Side-chain changes in a minibinder against a VOC domain protein

The target was a VOC domain-containing protein from Pseudonocardiaceae, and the sequence used may represent a single domain of it. The binding site comprised a helix, the strand that follows it and an adjoining loop, with hydrophobic side chains set among charged ones. All structures and binding effects described here were computed, and none was measured.

Target sequence: MTVASRPLKVNGVMLDCRDPLELARFYSALLGWPTIEGGADDEWVTLHDPAGGPSVCFQRSPNYEPPTWPNPERQQMLHLDIDVDDLVSGHEHALRVGARPLEIRKLEPGSGFNVYADPAGHPFCLVAG

Starting binder, 91 residues: GEPLSEELIRRYFRIYADYILEQGDDELKELARRLVAAYEAGDEEEAEEVREYLAPYLGLKFDDEEEEAAYAERFFELLAKFLKEKLEAQQ

Predicted starting complex, target first:
């Protein structure tokens, strides 16, 4: 690869919210990612991927309003797909750490996905298979 | 689809009862109490109304078709049983 053709790297994805540290703690527990950079008064908090991939970041937005998915009034722009080994245990884990179920498509073992909201209302999927 | 095994059914209903009563907001907890009360009283109209409001809170969607209505009724009847047991244990 020449200097002129070096691929760029995605540093992370940014989630708007009213409380970045609260949301970062949710994803830390959900993903098992222990390293949060930033504190309660920061406008920007980063959750670091222990494998060195893109971070998940959280930005304070004073007038933040959550998406209304599946209602189209306020559409999501994008969402996270999070791999789990098993949808049943993933469902238990998500609810225990504070996710809200939005669309539960599969309540049994096997491949599929279910949709949840984080505490800021962003939809995300747990995906098996 | 395929009916869930009895073991998975009990696991799922315990998960939902725990979610509702330990982590739910006040509205969700009130819907749970209304559901239990409706089934205890045999109040079919109230039970149907509560099921319509409660299902979205759990991420569950039942079609308007009569077959889905029967499945929904059975689902919430079992949920009401697990909710009642948990509410009684919290005394």

In the starting model, the binder's first helix lay across the site. Binder R11 touched target V88 and formed a salt bridge with E92, while binder Y12 rested against V88 and L107, I15 against E92, and Y19 against L95 and P101. In a binder loop, G59 made a backbone-to-backbone hydrogen bond with target I104, which binder L60 also contacted. Each trial was compared with the parent, meaning the best design up to that point. All changes were made in the binder.

Trial 1. Q23->H came out behind in the prediction. The glutamine, in the first helix, had only grazed target L95, R96 and G98, and the histidine variant could not be placed on the target with confidence. A rigid ring may have suited this edge of the site less well than a flexible amide, although such light contacts offered little evidence. The starting design remained the parent.

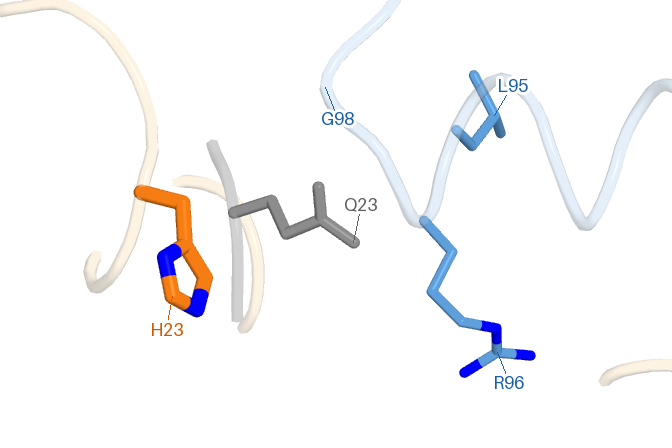
Q23->H overlaid on the parent's pose near target L95, R96 and G98, with the old side chain in gray, the new one in orange and target residues in blue. Each close-up shows one of several predicted models, with close polar atoms joined by dashes; the description keeps to bonds found in a majority of the models.

Trial 2. With Y19->F + Q23->R, computed binding went down. The changes removed the hydroxyl from the ring lying against target L95 and P101, and put a positive charge near target R96. Charge repulsion was one possible cause, but the model found no reliable binding arrangement, and the effects of the two changes could not be separated. Neither was kept.

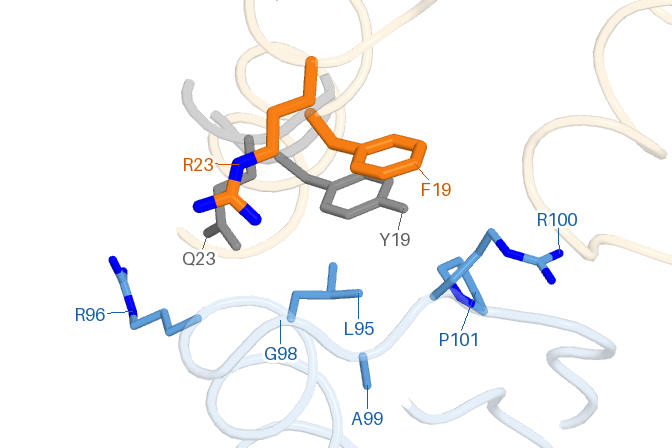
Y19->F + Q23->R beside target L95, R96, G98 and P101.

Trial 3. Y16->F was less likely to bind, by the model, and was discarded. This first-helix tyrosine had made only marginal contact with target H91 and I104, yet removing its hydroxyl left the placement of the binder uncertain. The parent's contacts did not explain the result.

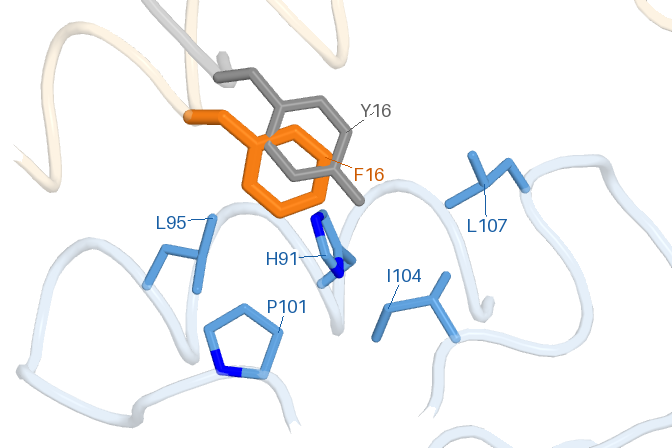
Y16->F among target H91, L95, P101, I104 and L107.

Trial 4. L4->I scored above the parent in predicted binding. The leucine, in the loop before the first helix, had brushed target L107 and E108, and the isoleucine brushed only E108. Farther along the binder, Q23 gained a hydrogen bond to the backbone of target R96. Since position 4 itself gained no contact, the benefit may have come from a small shift in how the helix sat. The variant became the parent.

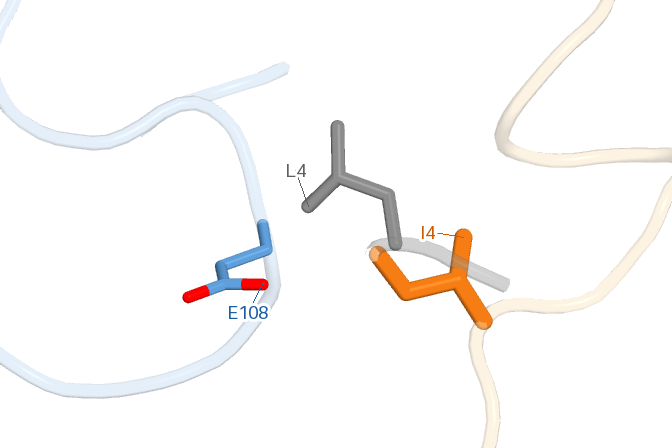
L4->I next to target E108, with the earlier binder overlaid on the variant's pose.

Trial 5. R11->Y + L60->E was expected to be a much weaker binder. Tyrosine could not reproduce the arginine's salt bridge with target E92, and glutamate put a charge where leucine had lightly touched the hydrophobic target I104. Either change could have been costly, and with no dependable model of the complex, neither could be singled out. The parent was retained.

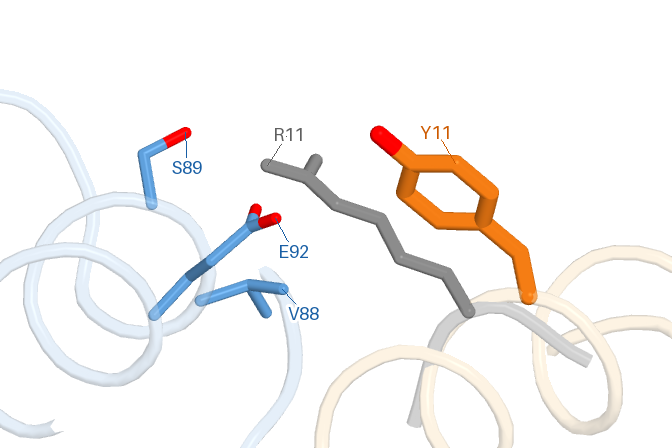
R11->Y overlaid on the parent's pose near target V88, S89 and E92.

Trial 6. Y16->F, now in the I4 background, fell far behind in the prediction. In this parent the tyrosine lay firmly against target H91, whereas the phenylalanine variant had no well-defined position on the target. The hydroxyl may have suited the partly polar surroundings of the histidine, although no hydrogen bond from it was identified. Y16 stayed.

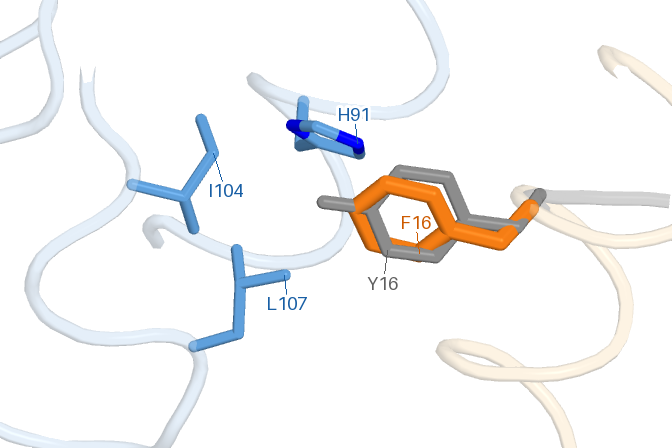
Y16->F near target H91, I104 and L107.

Trial 7. For Q23->F, computed binding went down sharply. The glutamine had been hydrogen-bonded to the backbone of target R96, a role that a phenyl ring cannot fill. Loss of that bond and added bulk at the end of the target helix were plausible causes, but the variant could not be positioned reliably enough to show either. It was dropped.

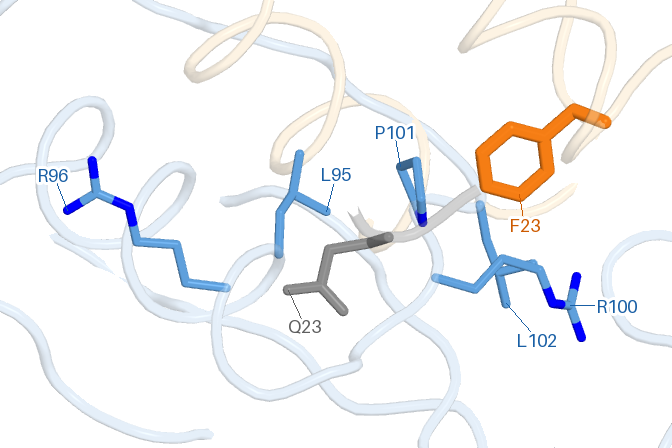
Q23->F overlaid on the parent's pose near target L95, R96, R100 and P101.

Trial 8. L8->I + Y19->W came out ahead in the prediction. In the first helix, L8 had contacted target V88 and E108, and I8 instead contacted L107 and E108. W19 covered target L95 and P101, as the tyrosine had, and binder L60 settled more closely against target I104. The larger indole plausibly offered more surface to the leucine and proline, but this trial alone could not divide the credit. Both changes were carried forward.

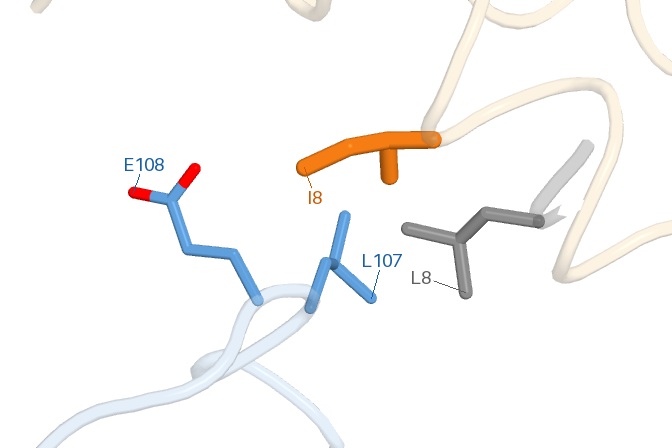
L8->I beside target L107 and E108, with the earlier binder overlaid on the variant's pose.

Trial 9. L60->A was much less likely to bind, by the model. Shortening this loop residue removed the branched hydrocarbon that had rested on target I104, and no trustworthy complex emerged. As a single change, it suggested that hydrophobic bulk here helped hold the binder loop against the target. Leucine was kept.

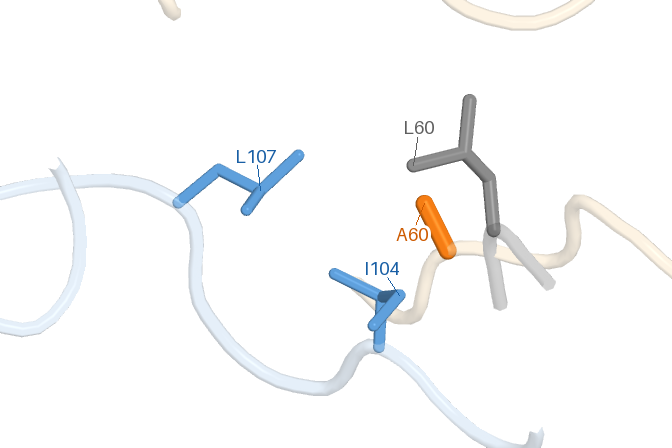
L60->A near target I104 and L107.

Trial 10. G59->K + L60->K scored far below the parent in predicted binding. Both residues had engaged target I104, the glycine through a backbone hydrogen bond and the leucine through its side chain. Lysine cannot readily adopt some backbone conformations open to glycine, and its charged tip is a poor partner for isoleucine. The variant's placement was uncertain, and because losing L60 alone had been costly, the result said little about G59 itself. Both changes were rejected.

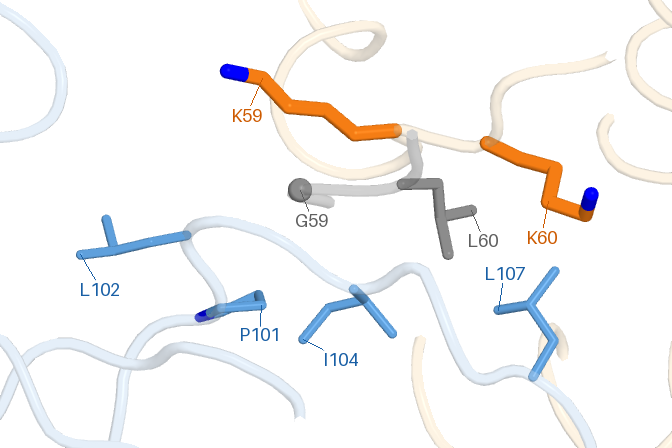
G59->K + L60->K overlaid on the parent's pose near target P101, L102, I104 and L107.

Trial 11. W19->Y was expected to be a weaker binder. The restored tyrosine still lay against target L95 and P101, while binder I8 lost its contact with target E108. Because I8 was present in both designs, this reversal isolated a benefit from tryptophan, probably through fuller coverage of the same hydrophobic patch. W19 remained in the parent.

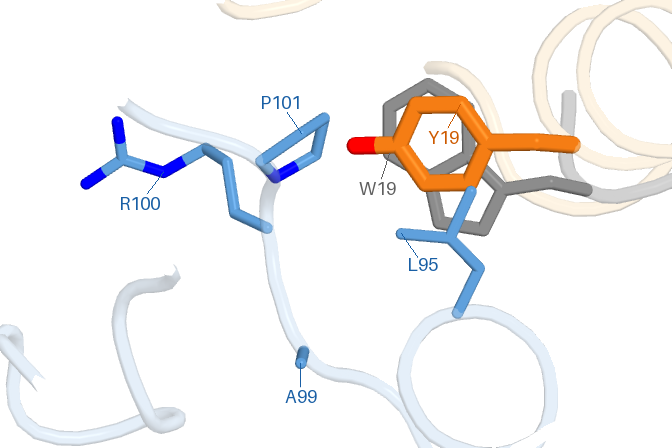
W19->Y against target L95, A99, R100 and P101.

Trial 12. With L58->F, the design came out far behind in the prediction. This leucine, in the third helix, had only skimmed target P101 and I104, and the model could not settle on a complex for the variant. The larger, rigid ring may have crowded the interface or disturbed the adjacent G59 and L60, but the contacts did not establish a cause. The change was not adopted.

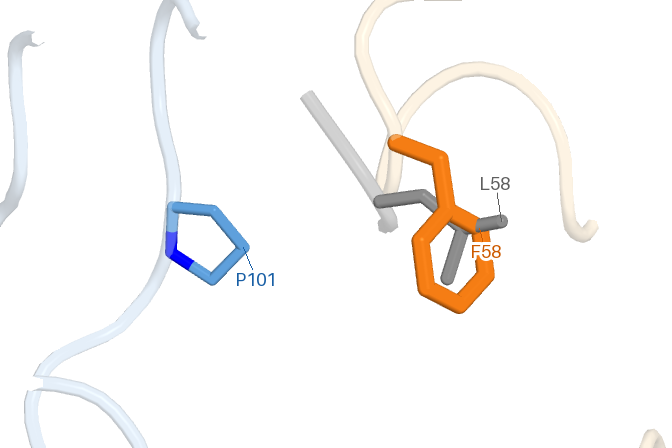
L58->F overlaid on the parent's pose near target P101.

Trial 13. For I15->A, computed binding went up sharply. The alanine, in the first helix, still touched target E92, and the main contact differences arose around it. Binder R11 now lay against E92, and binder Y12 gained both a contact with target I104 and a hydrogen bond to N114, although I8 lost its contact with E108. The bulky isoleucine had probably held the two helices apart, so that a methyl group let its neighbors seat more closely. Alanine also favors helix formation, which may have contributed. This variant became the parent.

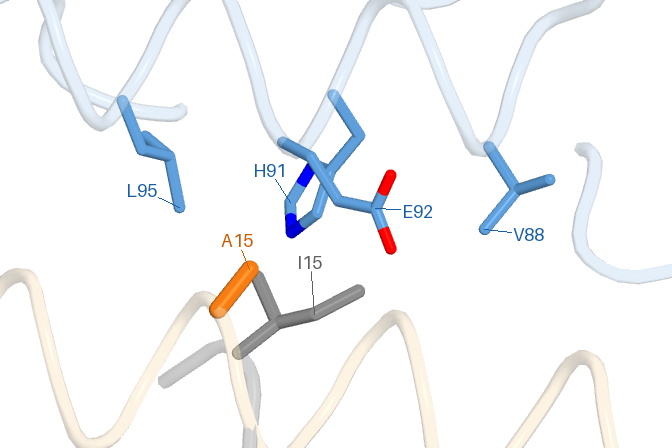
I15->A facing target V88, H91, E92 and L95.

Trial 14. W19->Y + Q23->H was much less likely to bind, by the model. In this parent, W19 lay against target L95, R100 and P101 and hydrogen-bonded to the backbone of A99, while Q23 hydrogen-bonded to the backbone of L95 and R96. The variant could not be placed convincingly. Each change had been unfavorable alone in an earlier parent, so both may have contributed, and neither was kept.

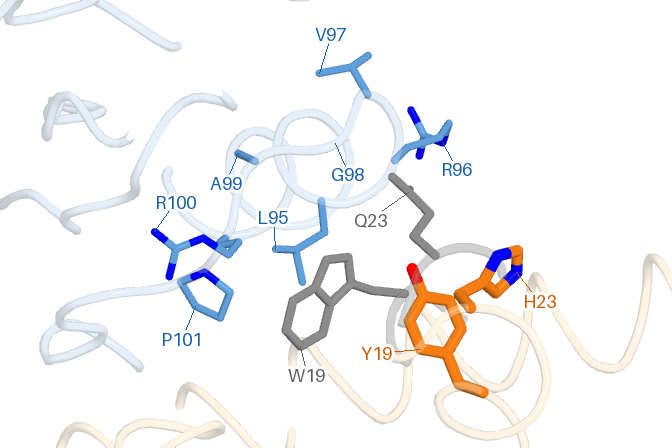
W19->Y + Q23->H overlaid on the parent's pose near target L95, R96, A99, R100 and P101.

Trial 15. Y16->F, in the A15 background, scored below the parent in predicted binding. The phenylalanine kept the tyrosine's contacts with target H91, L95 and P101 and added I104. Binder Y12 gained a hydrogen bond to target H91 involving the backbone, while binder L60 lost contact with target L107. That loss may have outweighed the gains, but the contacts gave no clear reason for the recurring preference for tyrosine, which was retained.

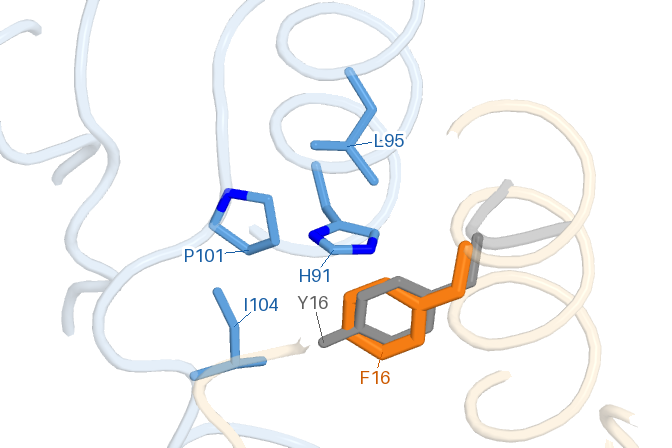
Y16->F among target H91, L95, P101 and I104.

Trial 16. Q23->H, also in the A15 background, was expected to be a much weaker binder. The glutamine had reached the backbone of target L95 and R96, and the histidine variant yielded no credible complex. Histidine can form hydrogen bonds, but its shorter, stiffer side chain probably could not match the amide's reach and geometry. The parent was unchanged.

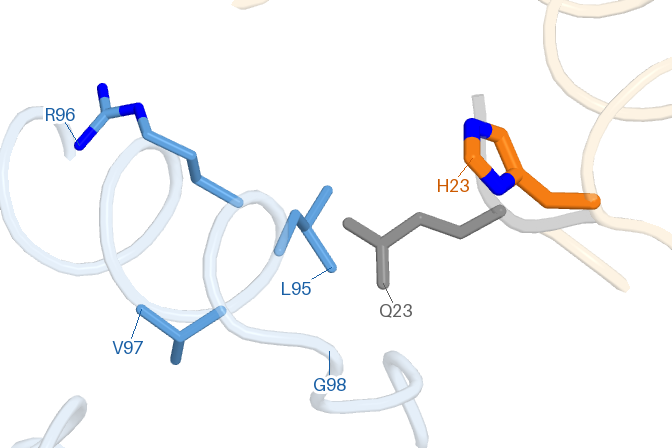
Q23->H overlaid on the parent's pose near target L95, R96, V97 and G98.

The best design overall was that of trial 13, carrying L4->I + L8->I + I15->A + Y19->W. It came out far ahead of the starting design in the prediction, and its interface was modelled with confidence.

Final binder: GEPISEEIIRRYFRAYADWILEQGDDELKELARRLVAAYEAGDEEEAEEVREYLAPYLGLKFDDEEEEAAYAERFFELLAKFLKEKLEAQQ

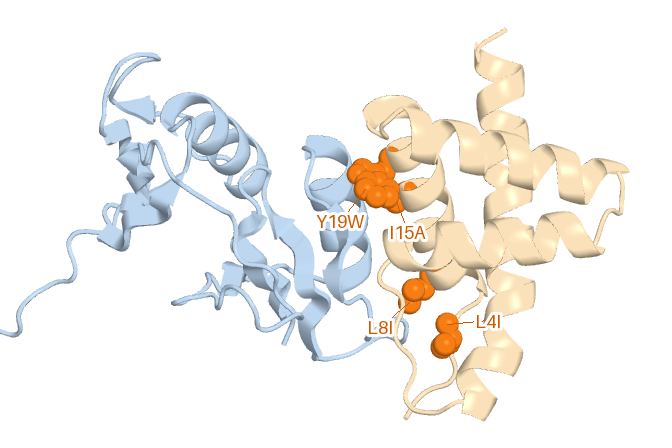
The whole final complex, with the target in pale blue, the binder in pale orange and the side chains that differ from the start as orange spheres.

Against this target, the predictions favored a first helix with a small residue, alanine, at position 15 opposite target E92, flanked by larger side chains. Binder Y16 covered target H91, L95 and P101, and tryptophan was preferred to tyrosine at 19, over L95, R100 and P101. At 23, the model favored glutamine, whose flexible amide reached the backbone at the end of the target helix. R11 supplied the salt bridge to target E92 and a hydrogen bond to S89, and Y12 spanned V88, H91, I104 and L107 while hydrogen-bonding to N114 and the K106 backbone; neither was varied alone. Isoleucine was favored at 4, by target L107, whereas the separate value of I8 remained unresolved.

The binder loop formed the other anchor in the model. G59 and K61 made backbone hydrogen bonds with target I104, and position 60 called for a sizable hydrophobic side chain against I104 and L107. Binder D63 paired with target R105 and F75 touched L107, though neither was tested. The predictions argued against isoleucine's bulk at 15, removal of the hydroxyl at 16, histidine or phenylalanine at 23, phenylalanine at 58 and alanine at 60. Charged residues at 23, 59 and 60 were also disfavored, but were tried only alongside other changes.